Interviewer: The target is a bacterial MarR family transcriptional regulator: MSAEHRIRVARVYDQPSDDDGVRILVDRVWPRGFRKDDPRVGHWFKDAAPSAELRHWYDHRPERFDEFVSRYEQELSTPEGQAAVAGLRELIGSHTATLVTATRELAGSQAAVLAELLNS

The starting minibinder is: SSLSRPVRADLLRRFRRRFREFSGAQRRAFFQVLREFIRRRIKPSLDSLISVAAYAAEQGRKVQ

Co-folded model of the target and the binder:
């Protein structure tokens, strides 16, 4: 993977691609209307999702994004959060991966924050 | 839920090997985090166990 990010983001609704690698749904809540075995999800890994409190406070308001990132990183720094990130790294291994989310705006999503963390 | 069988089998194999090799400190770190799941009324999944084991392995390496 020379000039590209190893971990990408997409909407869970996007058609799976051969280039996706391991597809991982990183939302706390299962996408509405998806069957249990829907191939668009891949693996559902909810342990690293933001707390419900943080998600409700953020409410996808773009002006809150910087503070959301700061507070989300604080949640990920707890022992439980560190364990979640470690588990996500174990699931991905040396493969490429695509973190998927039902969130409408990818750039302001937790998936984007996680991908940035995992690519660093 | 729809983790492919080869990926799940590989994760289980790595978890079993890692857990078998834990020091006392690593076992304590593992159960310390797992106990927090119970306090928060979160039932650990296989993914949670794998995650906590990876974390505990790293903590044992950092503590001298």

All structures and binding effects here are model predictions, not experimental findings.

Say we engineer R41->K into the binder, at a loop residue with no steady target contact. Gain, loss, or no real change?

Designer: A predicted loss, so the start remains our reference, the best design so far. The variant has no reliable pose, and the contacts don't explain why.

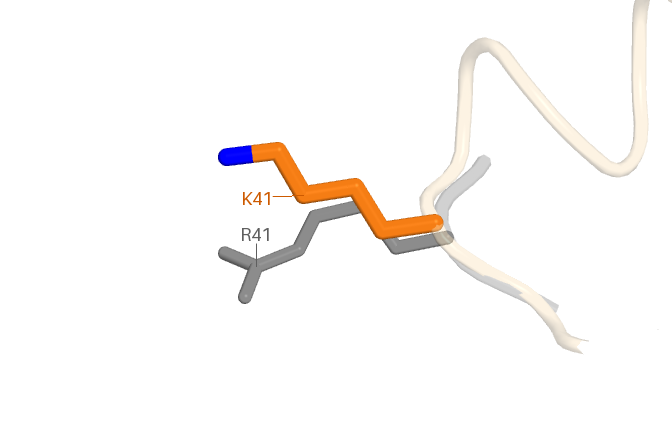
R41->K, with no target residue in range; close-ups show old side chains gray, new ones orange and target residues blue. Here and below, any dashes link polar atoms that lie close in one sampled model; the text counts only contacts that most of the models share.

Interviewer: Binder I50, in helix 3, grazes target E90. True or false: I50->K changes binding very little.

Designer: False; predicted binding deteriorates, with no dependable placement. Lysine could pair with glutamate, but this position may need a nonpolar side chain.

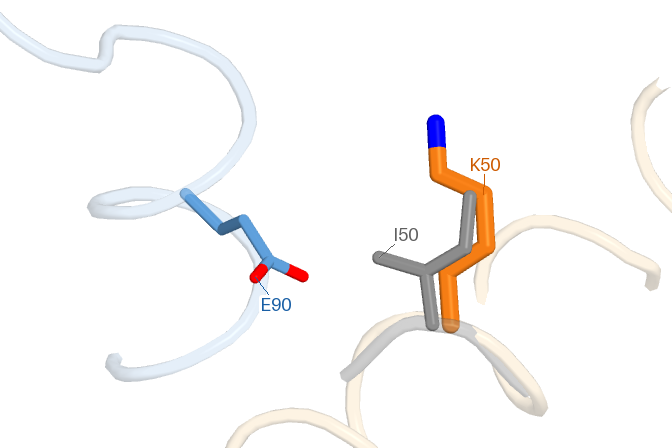
I50->K beside target E90.

Interviewer: How does Q59->Y, where helix 3 brushes target Q82, alter recognition?

Designer: Modelled recognition worsens, and the pose becomes uncertain. So faint a contact offers little explanation.

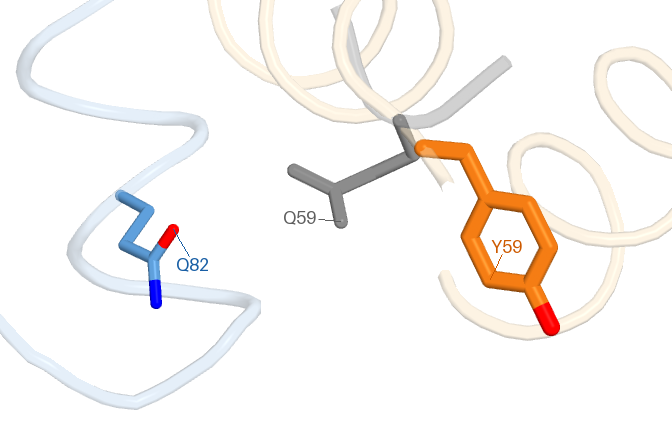
Q59->Y overlaid on the earlier pose, with target Q82.

Interviewer: Binder A54, in helix 3, rests against target A86. Does A54->K bring a gain, a loss, or neither?

Designer: A predicted loss, without a settled pose. A long, charged side chain probably fits poorly where alanine sat.

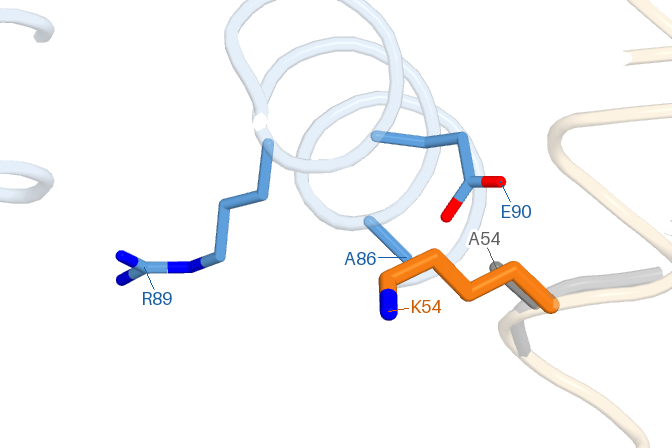
A54->K with target A86, R89 and E90.

Interviewer: True or false: V52->A, where helix 3 skims target A83, makes little difference.

Designer: False; predicted binding improves, and this becomes the reference. Alanine still only skims A83, but binder V33 shifts from target E80 to A83, while binder R40 and I50 settle against target E80 and E90, respectively. The smaller side chain may let the helices seat better.

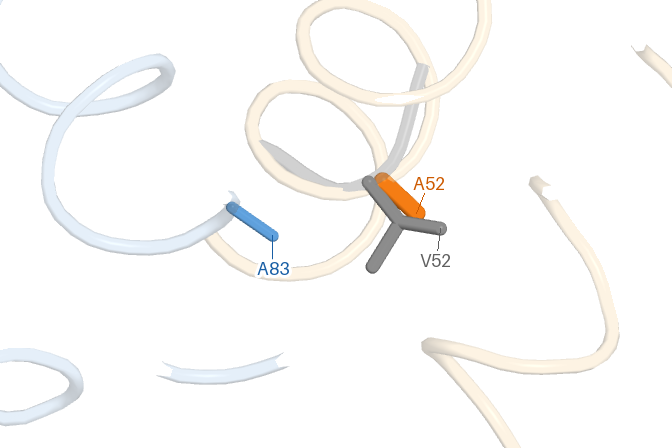
V52->A beside target A83.

Interviewer: Binder R40, in helix 2, lies against target E80 and forms a salt bridge with it. How does R40->P alter recognition?

Designer: It worsens greatly in the model, leaving no trustworthy pose. Proline removes the positive charge and may also distort the helix.

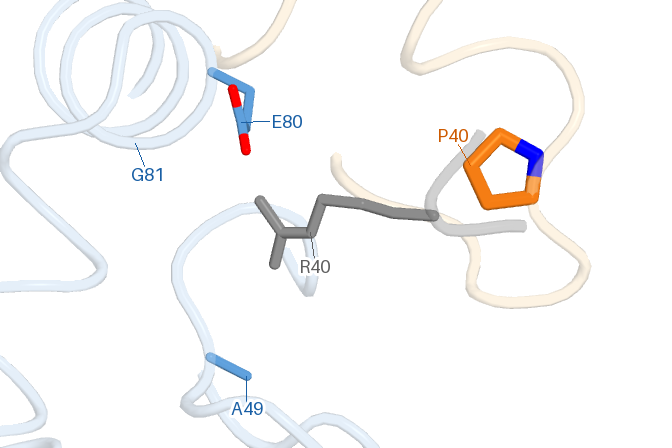
R40->P overlaid on the earlier pose, with target A49, E80 and G81.

Interviewer: Binder Y55, in helix 3, covers target P79, Q82 and A83. Say we introduce Y55->R: gain, loss, or no change?

Designer: A large predicted loss, with no clear docking position. Flexible, charged arginine is probably a poor replacement for a ring lying across the target helix.

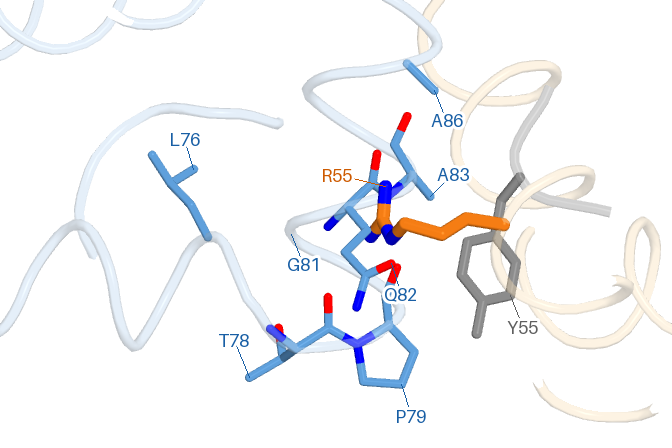
Y55->R overlaid on the earlier pose, with target residues including P79, Q82 and A83.

Interviewer: Binder Q32, in helix 2, grazes target P79, while loop residue R41 has no steady partner. True or false: Q32->N with R41->K changes little.

Designer: False; computed binding improves, and both enter the reference. N32 makes no lasting contact, and K41 just reaches target R28, which hardly explains the gain. R41->K alone hurt the starting design, but the background has changed, so neither substitution can take the credit.

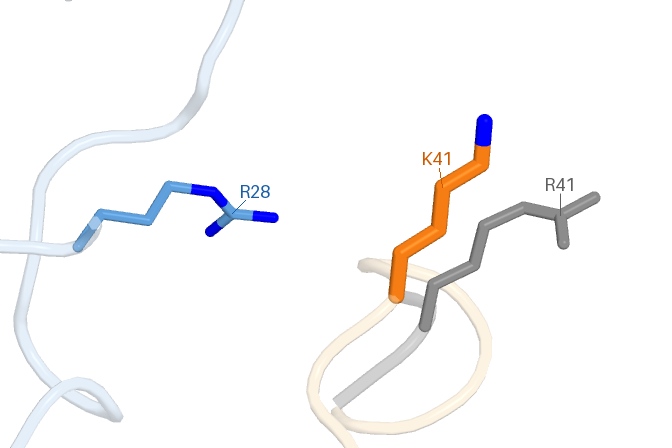
R41->K beside target R28.

Interviewer: Binder E58, in helix 3, lightly touches target A86. What does E58->F do to recognition?

Designer: Predicted recognition worsens sharply. Phenylalanine finds no steady partner. The contacts don't account for so large an effect, though an exposed hydrophobic ring or the lost charge might.

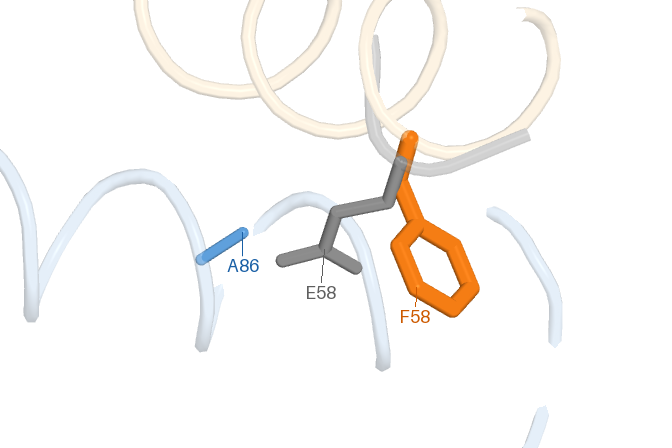
E58->F beside target A86.

Interviewer: Binder A54 now sits against target A86 and E90. Gain, loss, or no change for A54->M?

Designer: A large predicted loss, although methionine meets both residues. Taken with the lysine result, this suggests room for only a small side chain.

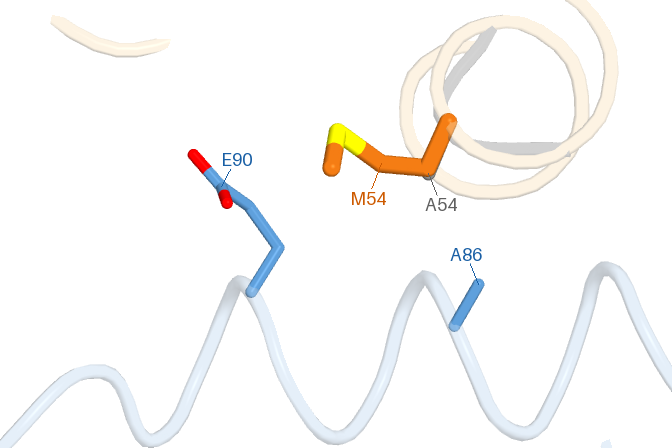
A54->M with target A86 and E90.

Interviewer: Binder S1, in the opening loop, brushes target K36, V41, G42 and H43. True or false: S1->R matters little.

Designer: False; modelled binding deteriorates. Arginine lies against target K36, perhaps bringing two positive charges too close.

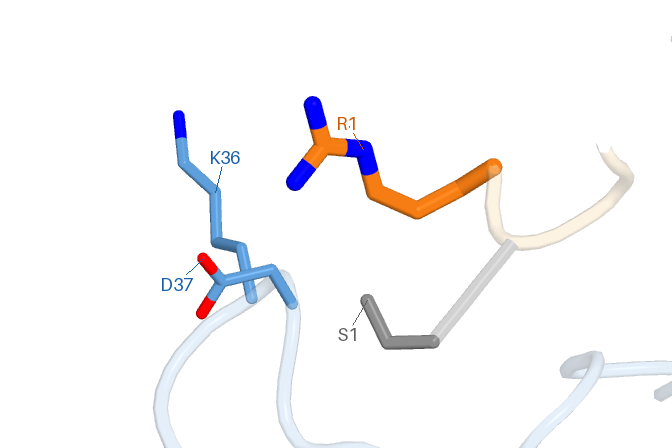
S1->R with target K36 and D37, the old binder overlaid on the new pose.

Interviewer: Binder S51, in helix 3, presses on target A83 and hydrogen-bonds to its backbone. How does S51->G alter recognition?

Designer: Predicted recognition improves, and the reference takes on G51. Glycine only grazes target A83, A86 and G87, and binder A54 loses its packing with A86. The contacts don't explain the gain; relief of crowding may outweigh the lost hydrogen bond.

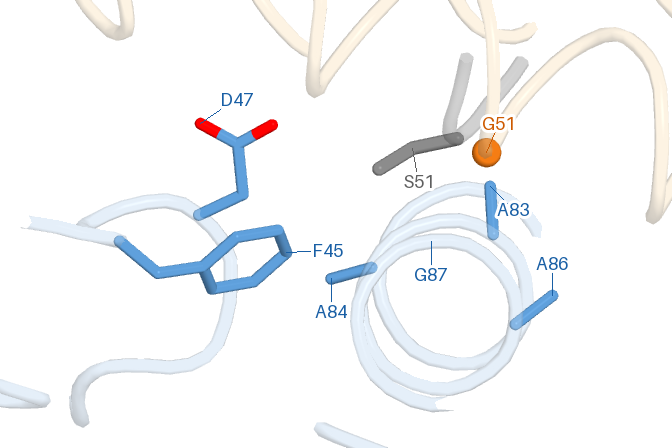
S51->G with target residues including A83, A86 and G87.

Interviewer: Binder loop residue S2 skims target G42 and H43, while F37, in helix 2, leans on target D47 and E80. Say we combine S2->N and F37->V: gain, loss, or neither?

Designer: A predicted loss. N2 hydrogen-bonds to the backbone of target V41, but V37 has no steady contact. Losing the ring's packing may outweigh the new bond, though this step doesn't separate them.

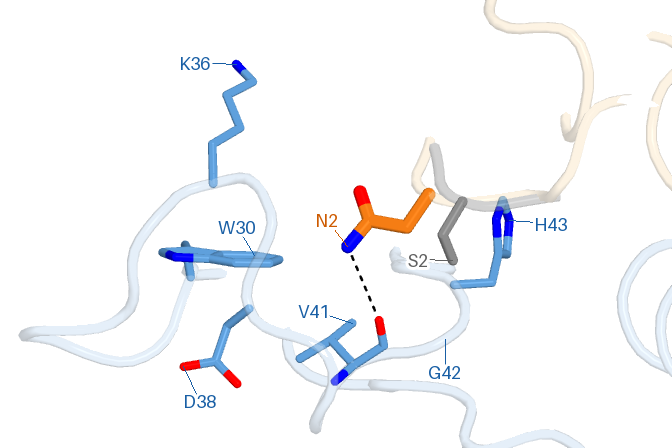
S2->N with target residues including V41, G42 and H43.

Interviewer: Binder A52 grazes target A83, and Y55 covers target P79, Q82 and A83. True or false: A52->Q with Y55->Q changes little.

Designer: False; predicted binding deteriorates severely, and no reliable pose emerges. Added bulk at 52 and a missing ring at 55 are both plausible causes.

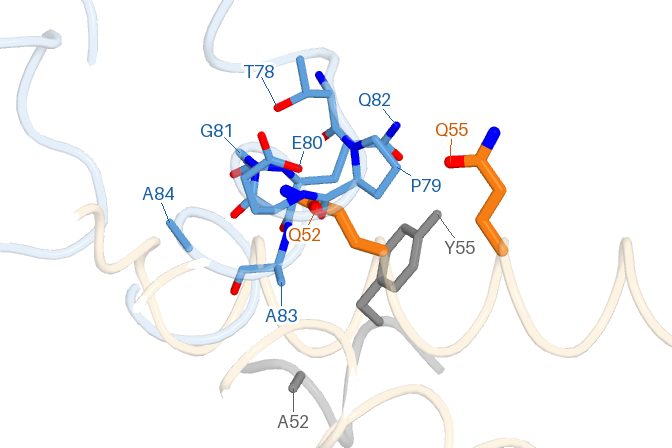
Y55->Q and A52->Q overlaid on the earlier pose, with target residues including P79, Q82 and A83.

Interviewer: Binder loop residue I42 just reaches target R28 and D47. How does I42->W affect recognition?

Designer: It worsens in the model. Despite its size, tryptophan holds no steady contact, so it may not fit facing the target.

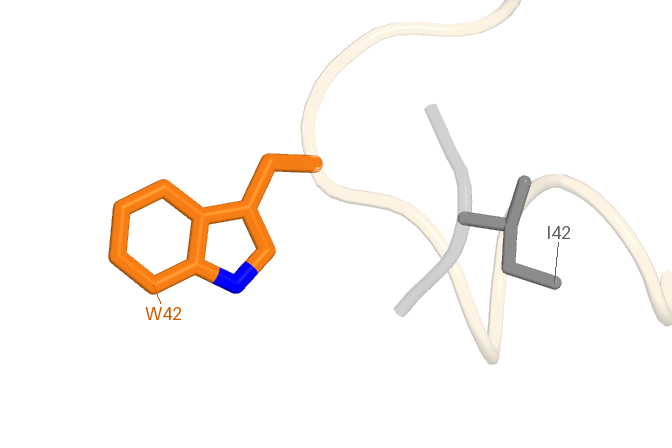
I42->W, the old binder overlaid on the new pose, with no target residue in range.

Interviewer: And I42->P, starting from those same light contacts: gain, loss, or no change?

Designer: A predicted loss. Proline also lacks a steady partner. Binder F15 and A54 gain packing with target E90 and A86, respectively, and binder E36 no longer has its charge near target E80. However, binder V33 leaves target P79 and A83, so this loop may help position helix 2.

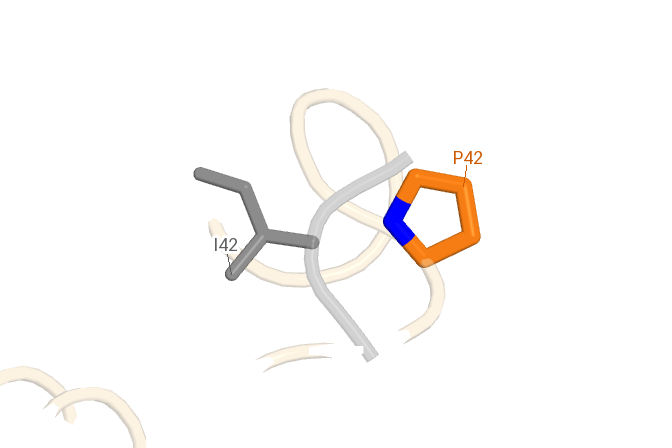
I42->P, the old binder overlaid on the new pose, with no target residue in range.

Interviewer: The binder's own D47, in helix 3, hydrogen-bonds to target H43 and nestles against H43 and F45. True or false: D47->S changes little.

Designer: False; computed binding deteriorates greatly. Serine keeps the F45 contact but loses H43, and binder A54 loses its packing with target E90. Serine is probably too short to replace the carboxylate's hydrogen bond.

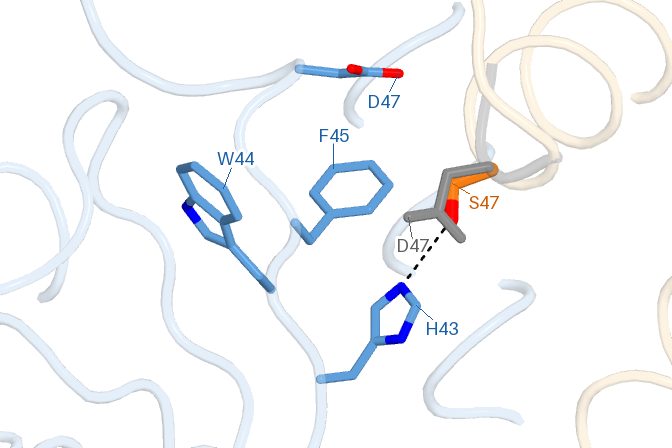
Binder D47->S with target H43, W44, F45 and D47.

Interviewer: Binder L34, in helix 2, has no steady target contact. How does L34->F alter recognition?

Designer: Predicted recognition worsens. Phenylalanine has no steady contact either, but binder V33 leaves target P79, and binder R40 loses its packing with target E80 and approaches the target's positive R28. The larger ring may displace helix 2.

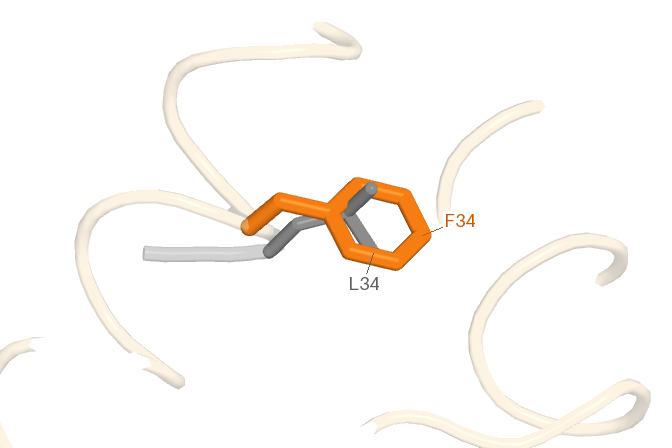
L34->F, with no target residue in range.

Interviewer: Which design comes out best overall?

Designer: The one carrying Q32->N, R41->K, S51->G and V52->A. It has a confidently modelled interface and is predicted to bind far better than the start: SSLSRPVRADLLRRFRRRFREFSGAQRRAFFNVLREFIRRKIKPSLDSLIGAAAYAAEQGRKVQ

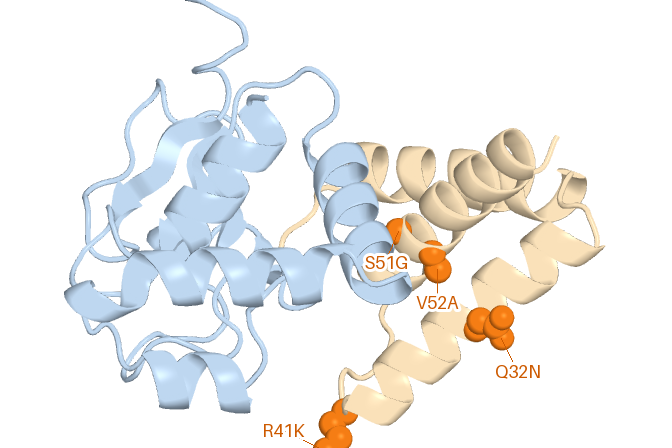
The final complex, with the target pale blue, the binder pale orange and side chains that differ from the start as orange spheres.

Interviewer: What does this target want from a binder?

Designer: The predictions favor a close fit against the target helix running from P79 to L91. That means tyrosine at binder position 55, over target P79, Q82 and A83, and small residues at 51, 52 and 54. In the best model, binder V33, F37 and R40 gather around target E80, with R40 supplying a salt bridge. Target E90 takes salt bridges from binder R14 and R18 and packing from L11, I50 and A54.

On the target's strand, the predictions favor binder aspartate 47 against H43 and F45. Binder L3 also meets target H43, and binder S48 hydrogen-bonds to target D47, though L3 and S48, like L11, R14, R18 and V33, are never varied here.

The predictions argue against long side chains at binder position 54, lysine at 50, proline at 40, and losing the ring at 55 or the carboxylate at 47. They also disfavor the aromatic replacements at 34, 42, 58 and 59, where added bulk yields no dependable contact with the target.